Editing a minibinder against a Streptococcus halichoeri MarR regulator

The binder covered a largely helical surface of this MarR family winged helix-turn-helix transcriptional regulator, where greasy patches lay among charged side chains. The first and third helices of the 83-residue minibinder made most of the contacts. All structures and binding effects here were computed, and none was measured.

Target: MTRIIGQLRDIAHQLERVCEQIAKEHGIEQLAGPQGHVLVFLEQQAHQEVFVKDIEKRLQISKSVSSSLVKRMARNGFIEVLPDQTDKRYKQVVLTEKGRACLPQLQACRKAIEDCFFQKISKEDFATVEKVINQLKQNVLEGEKNKDA

Starting binder: SNLSPDQRFFNLHQGARLIVAIDKQAALLKKKEGPKAAQEFLEKIAKQAIKDPQKLYNALVEASENDDLDEALEGMIAFLDSQ

Backbone model:
Amino acid sequence: MTRIIGQLRDIAHQLERVCEQIAKEHGIEQLAGPQGHVLVFLEQQAHQEVFVKDIEKRLQISKSVSSSLVKRMARNGFIEVLPDQTDKRYKQVVLTEKGRACLPQLQACRKAIEDCFFQKISKEDFATVEKVINQLKQNVLEGEKNKDA
Amino acid sequence: SNLSPDQRFFNLHQGARLIVAIDKQAALLKKKEGPKAAQEFLEKIAKQAIKDPQKLYNALVEASENDDLDEALEGMIAFLDSQ
């Protein structure tokens, strides 16, 4: 049991190290996390208007976190927030030329990480790992109930 | 769930980044204030993960935009304390 927890921590550190290295090699280290996900989402939605609220829903984050993320992406030059309309709830987000130019490298980076880290792992194996992780979460919840009682 | 491959990778990577951030903060606390302080921090995080995992996820996303470890950890802690 203790060995498995240590192995999970080691895998987490290895994955983060691999992601950082490959993102650096592709010149997109800023896009390894949530900002990269937003860029991919905007490309997928290129035929329609995307609002900050849509990013909230896609990433399943709070309004305040979404606003902060969008502000940083705009500061970094990856997106523009179009001028305030009468209703501030509908701030529109669009890719800049810089943001659009990152998409090929972002996709190449994600493929390289997958090839390095996830190759030769079946969908069935992933499903088993998810099942085990969910059981561990449930066991922790049961332990906290007993401890706090 | 029928998550796309991109969403599954995003979720897995965010989970790994959270574990790394927690381990870095615990190591810093152990160095500065001793092993008891590090243990108390880990217990607080575990309780937050059970009580309100969405808040922990939001804190991770906020922290993940910082390259400076100290700023990222301060942001995560401040966000968790603001609720």

Each mutant was built on the best design so far, called the baseline. Edited residues belong to the binder, and the residues they touch belong to the target.

1. The first mutant had phenylalanine in place of both Leu12, which touched Phe118, and Val61, which touched Pro34, Ile61 and Val65. Predicted binding improved greatly, and this became the baseline. Both rings kept the old contacts, with Phe12 adding Leu15 and Phe117, and Phe61 adding Leu69. Either or both probably filled hydrophobic space more fully.

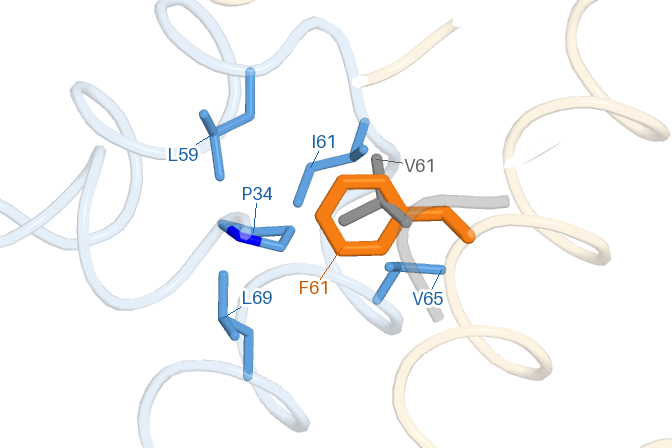
Phenylalanine in place of Val61 near Pro34, Ile61, Val65 and Leu69, with the old side chain gray, the new one orange and target residues blue. Throughout, dashed lines are the polar contacts of just the one model drawn; the text follows the consensus of the predictions, so the two can differ.

2. Methionine went in place of Tyr57, which lay against Ile61, and aspartate in place of Glu62, which hydrogen-bonded to Ser68. Modelled affinity fell far below the baseline. Met57 found no steady partner, and the shorter Asp62 only grazed Val65 and Ser68. Either loss could have mattered.

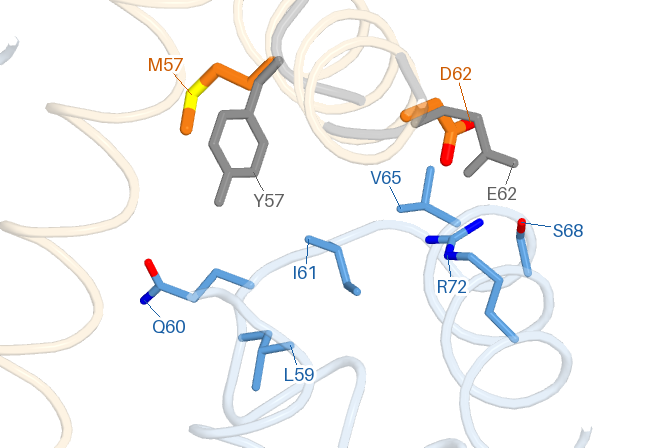
Methionine in place of Tyr57 and aspartate in place of Glu62, with target Ile61, Val65 and Ser68.

3. Tyrosine went in place of both Arg17, salt-bridged to Glu16, and Asp23, which paired with Arg9 and hydrogen-bonded to the target's His13. By the model's reckoning, this was a much weaker binder. The complex could not be placed reliably, so the new contacts were unknown, though losing complementary charges was a plausible cause.

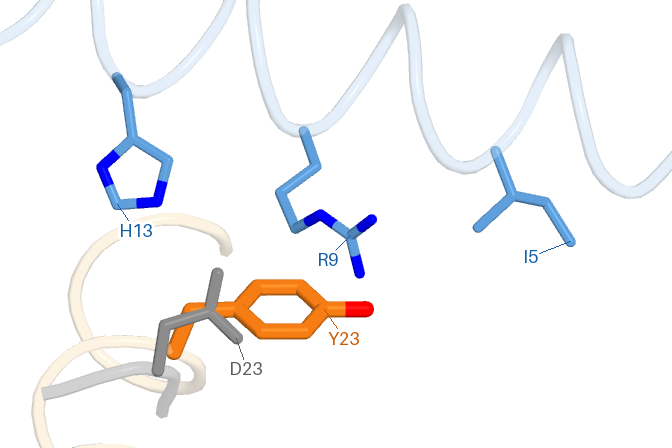
Tyrosine in place of Asp23, with target Arg9 and His13.

4. Arginine went in place of Lys24, which brushed Glu20, and tyrosine in place of Glu62, the partner of Ser68. The target was predicted to be bound less well. Arg24 formed a salt bridge with Glu20, while Tyr62 leaned on Ser68 without a hydrogen bond. The binder's Glu65 also left Arg72, and these losses may have outweighed the new bridge.

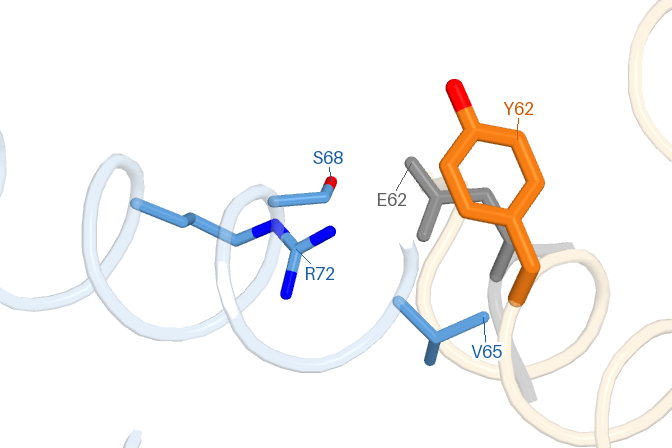
Tyrosine in place of Glu62, with target Val65, Ser68 and Arg72.

5. Proline went in place of the binder's His13, which touched Leu15 and Cys19 and hydrogen-bonded to Glu16, and methionine in place of Gln25, which had no steady partner. Introducing them lowered computed binding. Pro13 kept the greasy contacts but lost the hydrogen bond, and Met25 stayed unengaged. Proline, which cannot donate a backbone hydrogen bond, may have strained the helix.

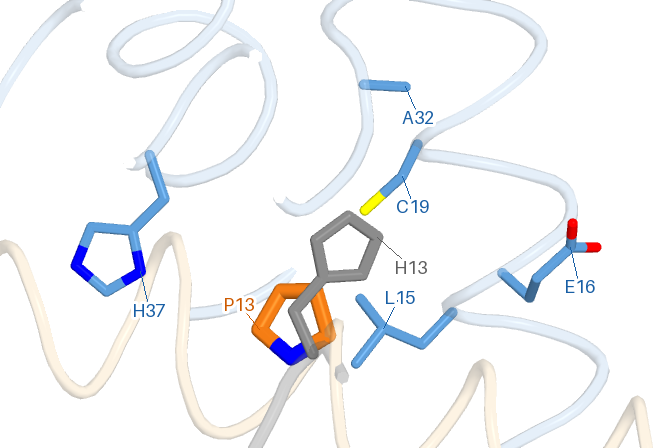
Proline in place of His13, with target Leu15, Glu16 and Cys19.

6. Phenylalanine went in place of Asn11, which had no lasting contact, and isoleucine in place of that same His13. With these edits, expected affinity rose, and the mutant became the baseline. Phe11 reached Leu59 and Gln60, while Ile13 sat against Leu15 and Cys19. Added hydrophobic burial apparently outweighed the loss of the Glu16 bonds from binder positions 13 and 17, though neither edit was tested alone.

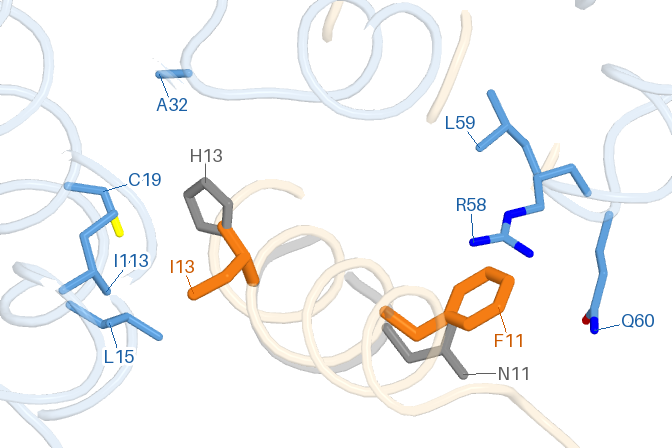
Phenylalanine in place of Asn11 and isoleucine in place of His13, with target Leu15, Cys19, Leu59 and Gln60.

7. Lysine went in place of Phe10, which touched Pro34, His37 and Leu59, and tyrosine in place of Phe61, now nestled among Pro34, Leu59, Ile61, Val65 and Leu69. Predicted binding deteriorated sharply. Lys10 traded the ring's contacts for a hydrogen bond to Gln60, and Tyr61 lost Leu69. Both edits brought polar groups to a greasy patch, probably at a cost.

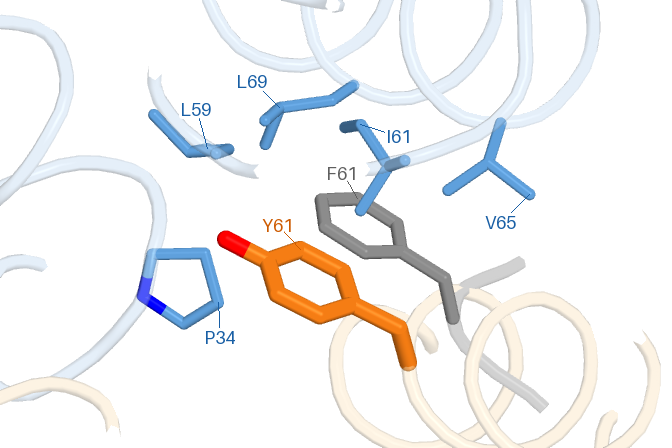
Tyrosine in place of Phe61, with target Pro34, Leu59, Ile61, Val65 and Leu69.

8. Leucine went in place of both Phe12, which touched Leu15, Phe117 and Phe118, and Ile50, which grazed Glu144. Modelled affinity stayed about at baseline, and the edits were not kept. Leu12 lost only Phe117, and Leu50 had no steady contact. Leucine seemed sufficient at position 12, hinting that Phe61 had supplied much of the first mutant's gain.

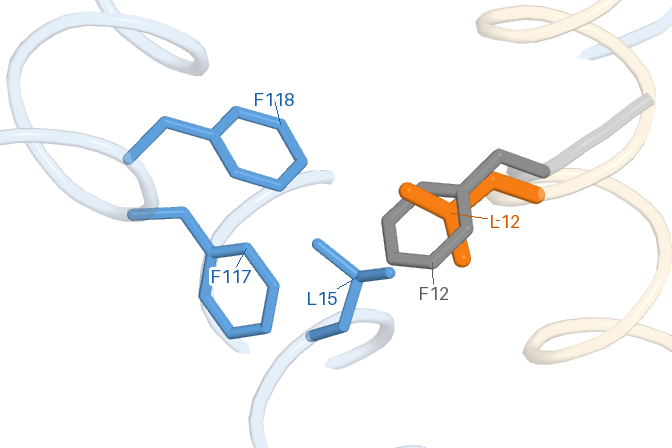
Leucine in place of Phe12, with target Leu15, Phe117 and Phe118.

9. Tyrosine went in place of Phe61 in its greasy pocket, and tryptophan in place of Glu65, which touched Pro34 and salt-bridged to Arg72. The model rated this a far weaker binder. The pose shifted, with Trp65 taking up Pro34, His37, Leu59 and Ile61, while Tyr61 left Pro34, Val65 and Leu69 and hydrogen-bonded to the Leu59 backbone. The two rings may have competed for room.

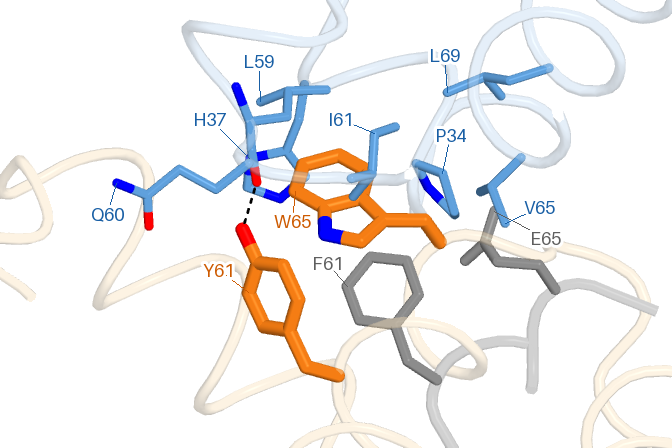
Tyrosine in place of Phe61 and tryptophan in place of Glu65 near target Pro34, His37, Leu59 and Ile61, with the old binder laid onto the new pose.

10. Tyrosine went in place of Lys24, now without a steady partner, and methionine in place of the Arg72-bound Glu65. The target was expected to be bound about as well as before, and the baseline stood. Tyr24 skimmed the target's His13, while Met65 lay against Ser68 and Leu69 and hydrogen-bonded through its backbone to Arg72. These contacts perhaps offset the lost salt bridge.

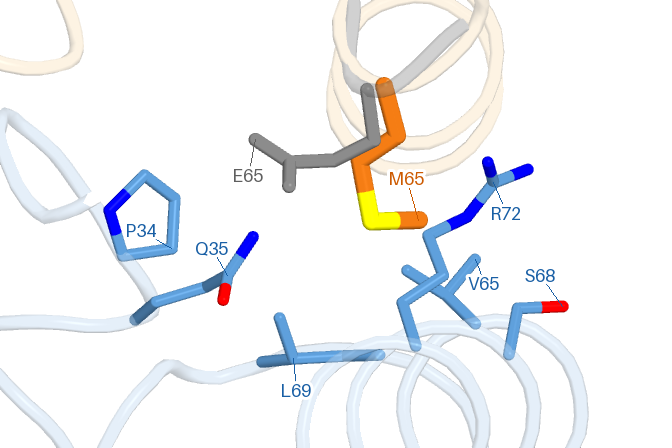
Methionine in place of Glu65, with target Ser68, Leu69 and Arg72.

11. Leucine went in place of Ile13, beside Leu15 and Cys19, and tyrosine in place of Phe61, amid Pro34, Leu69 and their neighbors. The pair lowered computed binding steeply. Leu13 kept its partners, but Tyr61 lost Leu59 and Leu69, and the binder's Phe10 slipped off Pro34 and Leu59. Every Tyr61 mutant had fared badly, suggesting that the pocket did not accommodate a hydroxyl.

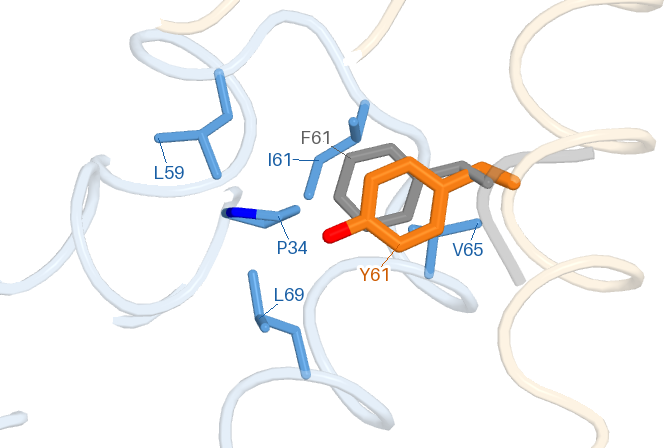
Tyrosine in place of Phe61, with target Pro34, Leu59, Ile61, Val65 and Leu69.

12. Aspartate went in place of Ser4, a loop residue just reaching Arg58, and lysine in place of the pocket-filling Phe61. Expected affinity fell a long way. Asp4 gained a salt bridge to Arg58, but Lys61 retained only Val65. A charged, flexible chain was probably a poor substitute for the ring.

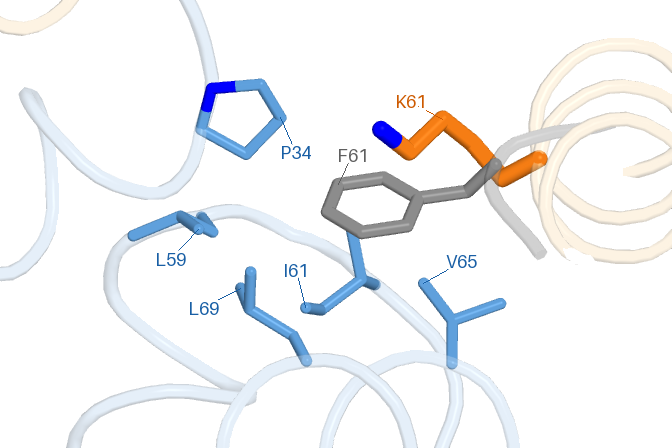
Lysine in place of Phe61, with target Pro34, Leu59, Ile61, Val65 and Leu69.

13. Leucine went in place of Ile50, at the fringe near Glu144, and alanine in place of Phe61 in the pocket. Predicted binding deteriorated greatly. Leu50 remained peripheral, and Ala61 scarcely reached Ile61 and Val65. Since Leu50 had been tolerated in mutant 8, the emptied pocket was the likely cause.

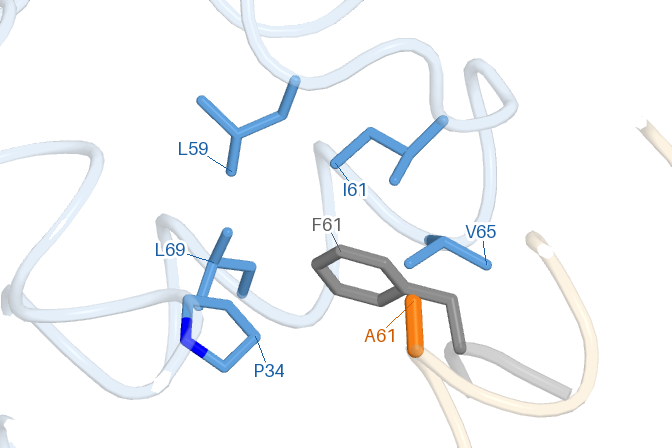
Alanine in place of Phe61, with target Pro34, Leu59, Ile61, Val65 and Leu69.

14. Asparagine went in place of Phe12, against Leu15, Phe117 and Phe118, and arginine in place of Asp23, the partner of Arg9 and the target's His13. Modelled affinity dropped far below the baseline. Asn12 kept only Phe118, and Arg23 put a positive charge beside Arg9. Poorer packing and repulsion could both have contributed.

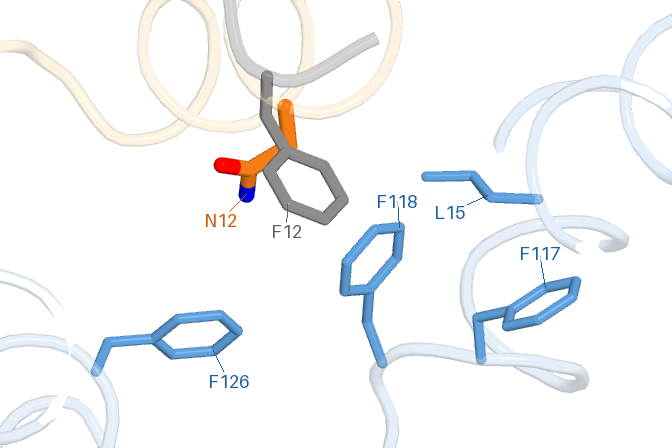
Asparagine in place of Phe12, with target Leu15, Phe117 and Phe118.

15. Serine went in place of Gln7, which hydrogen-bonded to the Arg58 backbone, and glutamate in place of Asn58, which touched Ile61, Ser62 and Val65. By the model's reckoning, this was a much weaker binder. Ser7 lost the bond and only brushed His37 and Arg58, while Glu58 kept a bond to the Ser62 backbone but left Val65. Serine was perhaps too short, and glutamate's charge may have been awkward to bury.

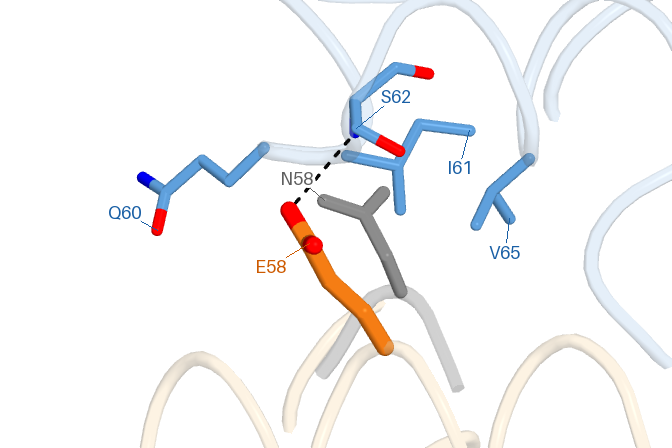
Glutamate in place of Asn58, with target Ile61, Ser62 and Val65.

16. Leucine went in place of Phe12 and proline in place of Ile13, neighbors that shared Leu15 and reached Phe118 and Cys19, respectively. The target was predicted to be bound far less well. Leu12 kept only Phe118, Pro13 retained its partners, and the binder's Gln7 left Arg58. With Leu12 tolerated earlier, helix strain from proline was again the suspect.

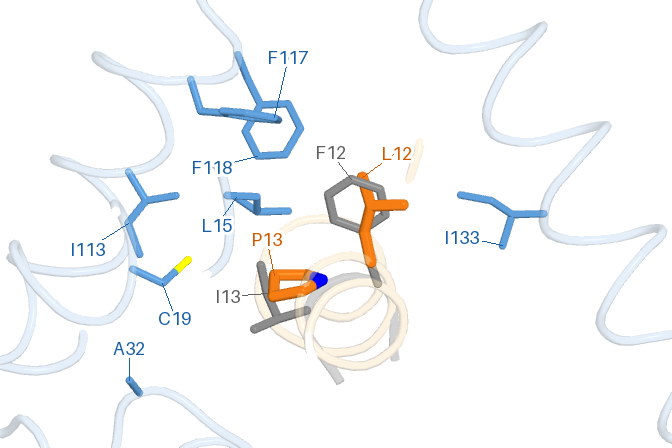
Leucine in place of Phe12 and proline in place of Ile13, with target Leu15, Cys19, Phe117 and Phe118.

17. Valine went in place of both Phe10, on Pro34, His37 and Leu59, and Phe12, on Leu15, Phe117 and Phe118. Introducing them lowered computed binding. Val10 held only His37 and Val12 only Phe118, suggesting that valine was too small to span these patches.

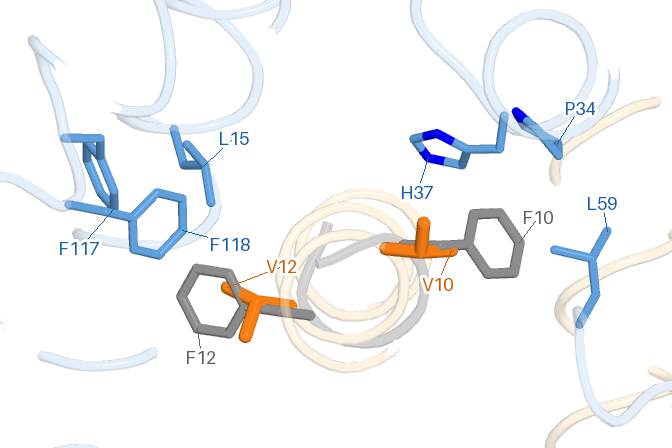
Valine in place of Phe10 and Phe12, with target Leu15, Pro34, His37, Leu59, Phe117 and Phe118.

18. Leucine went in place of Phe12, on its usual patch, and lysine in place of Tyr57, which touched Gln60 and Ile61 and hydrogen-bonded to the Leu59 backbone. Expected affinity fell. Leu12 made the same contacts as in mutant 8, whereas Lys57 only skimmed Leu59 and Gln60. That pointed to the missing tyrosine, consistent with mutant 2.

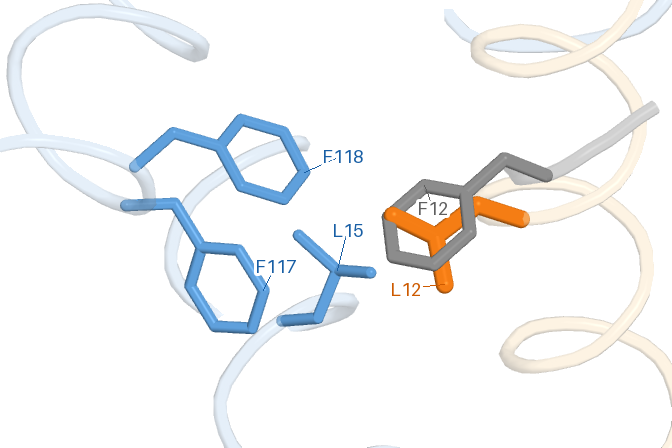
Leucine in place of Phe12, with target Leu15, Phe117 and Phe118.

19. Tyrosine went in place of Phe9, which touched Arg110, Ile113 and Glu114, and arginine in place of Glu62, by now only grazing Val65 and Ser68. Predicted binding remained comparable, and the baseline stood. Tyr9 lost Ile113, while Arg62 hydrogen-bonded to Ser64 and touched Val65. The charged surroundings of position 9 may have made a hydroxyl acceptable.

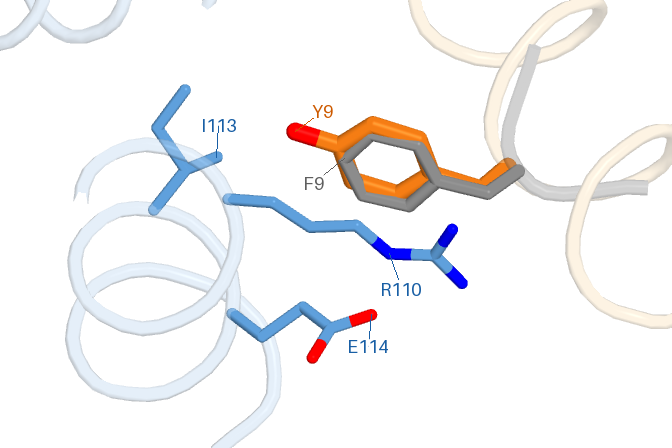
Tyrosine in place of Phe9, with target Arg110, Ile113 and Glu114.

The best design was mutant 6, with phenylalanine in place of Asn11, Leu12 and Val61, and isoleucine in place of His13. It was predicted to bind far better than the starting binder, through a confidently modelled interface.

Final binder: SNLSPDQRFFFFIQGARLIVAIDKQAALLKKKEGPKAAQEFLEKIAKQAIKDPQKLYNALFEASENDDLDEALEGMIAFLDSQ

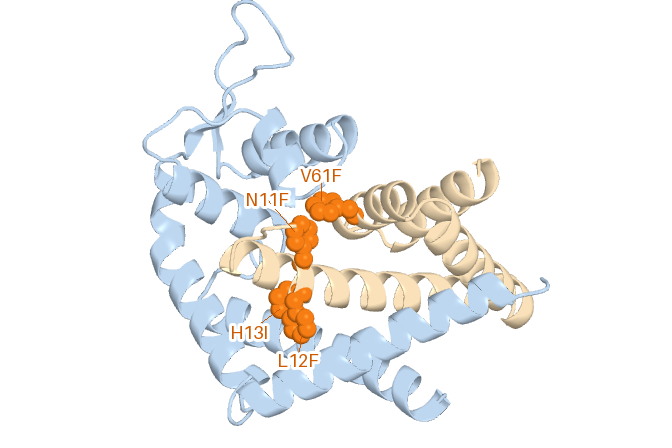
The final complex, with the target pale blue, the binder pale orange and side chains that differ from the start as orange spheres.

For this target, the predictions favored well-fitted hydrophobic side chains, above all phenylalanine at binder position 61, against the target's Pro34, Leu59, Ile61, Val65 and Leu69. On the binder's first helix, they favored phenylalanine at 10 and 11 near the target's Leu59, phenylalanine or leucine at 12 near Phe118, and isoleucine at 13 near Leu15 and Cys19. Around this core, they supported keeping the binder's Asp23 opposite Arg9, along with its Arg17 and the backbone-bonding Gln7, Tyr57 and Asn58. Binder positions 9, 24, 50, 62 and 65 each tolerated some change.

Because edits came in pairs, individual contributions remained inferences. With that caution, the predictions argued against tyrosine, lysine or alanine at 61, small or polar residues at 10 and 12, proline at 13, and a positive charge facing the target's Arg9.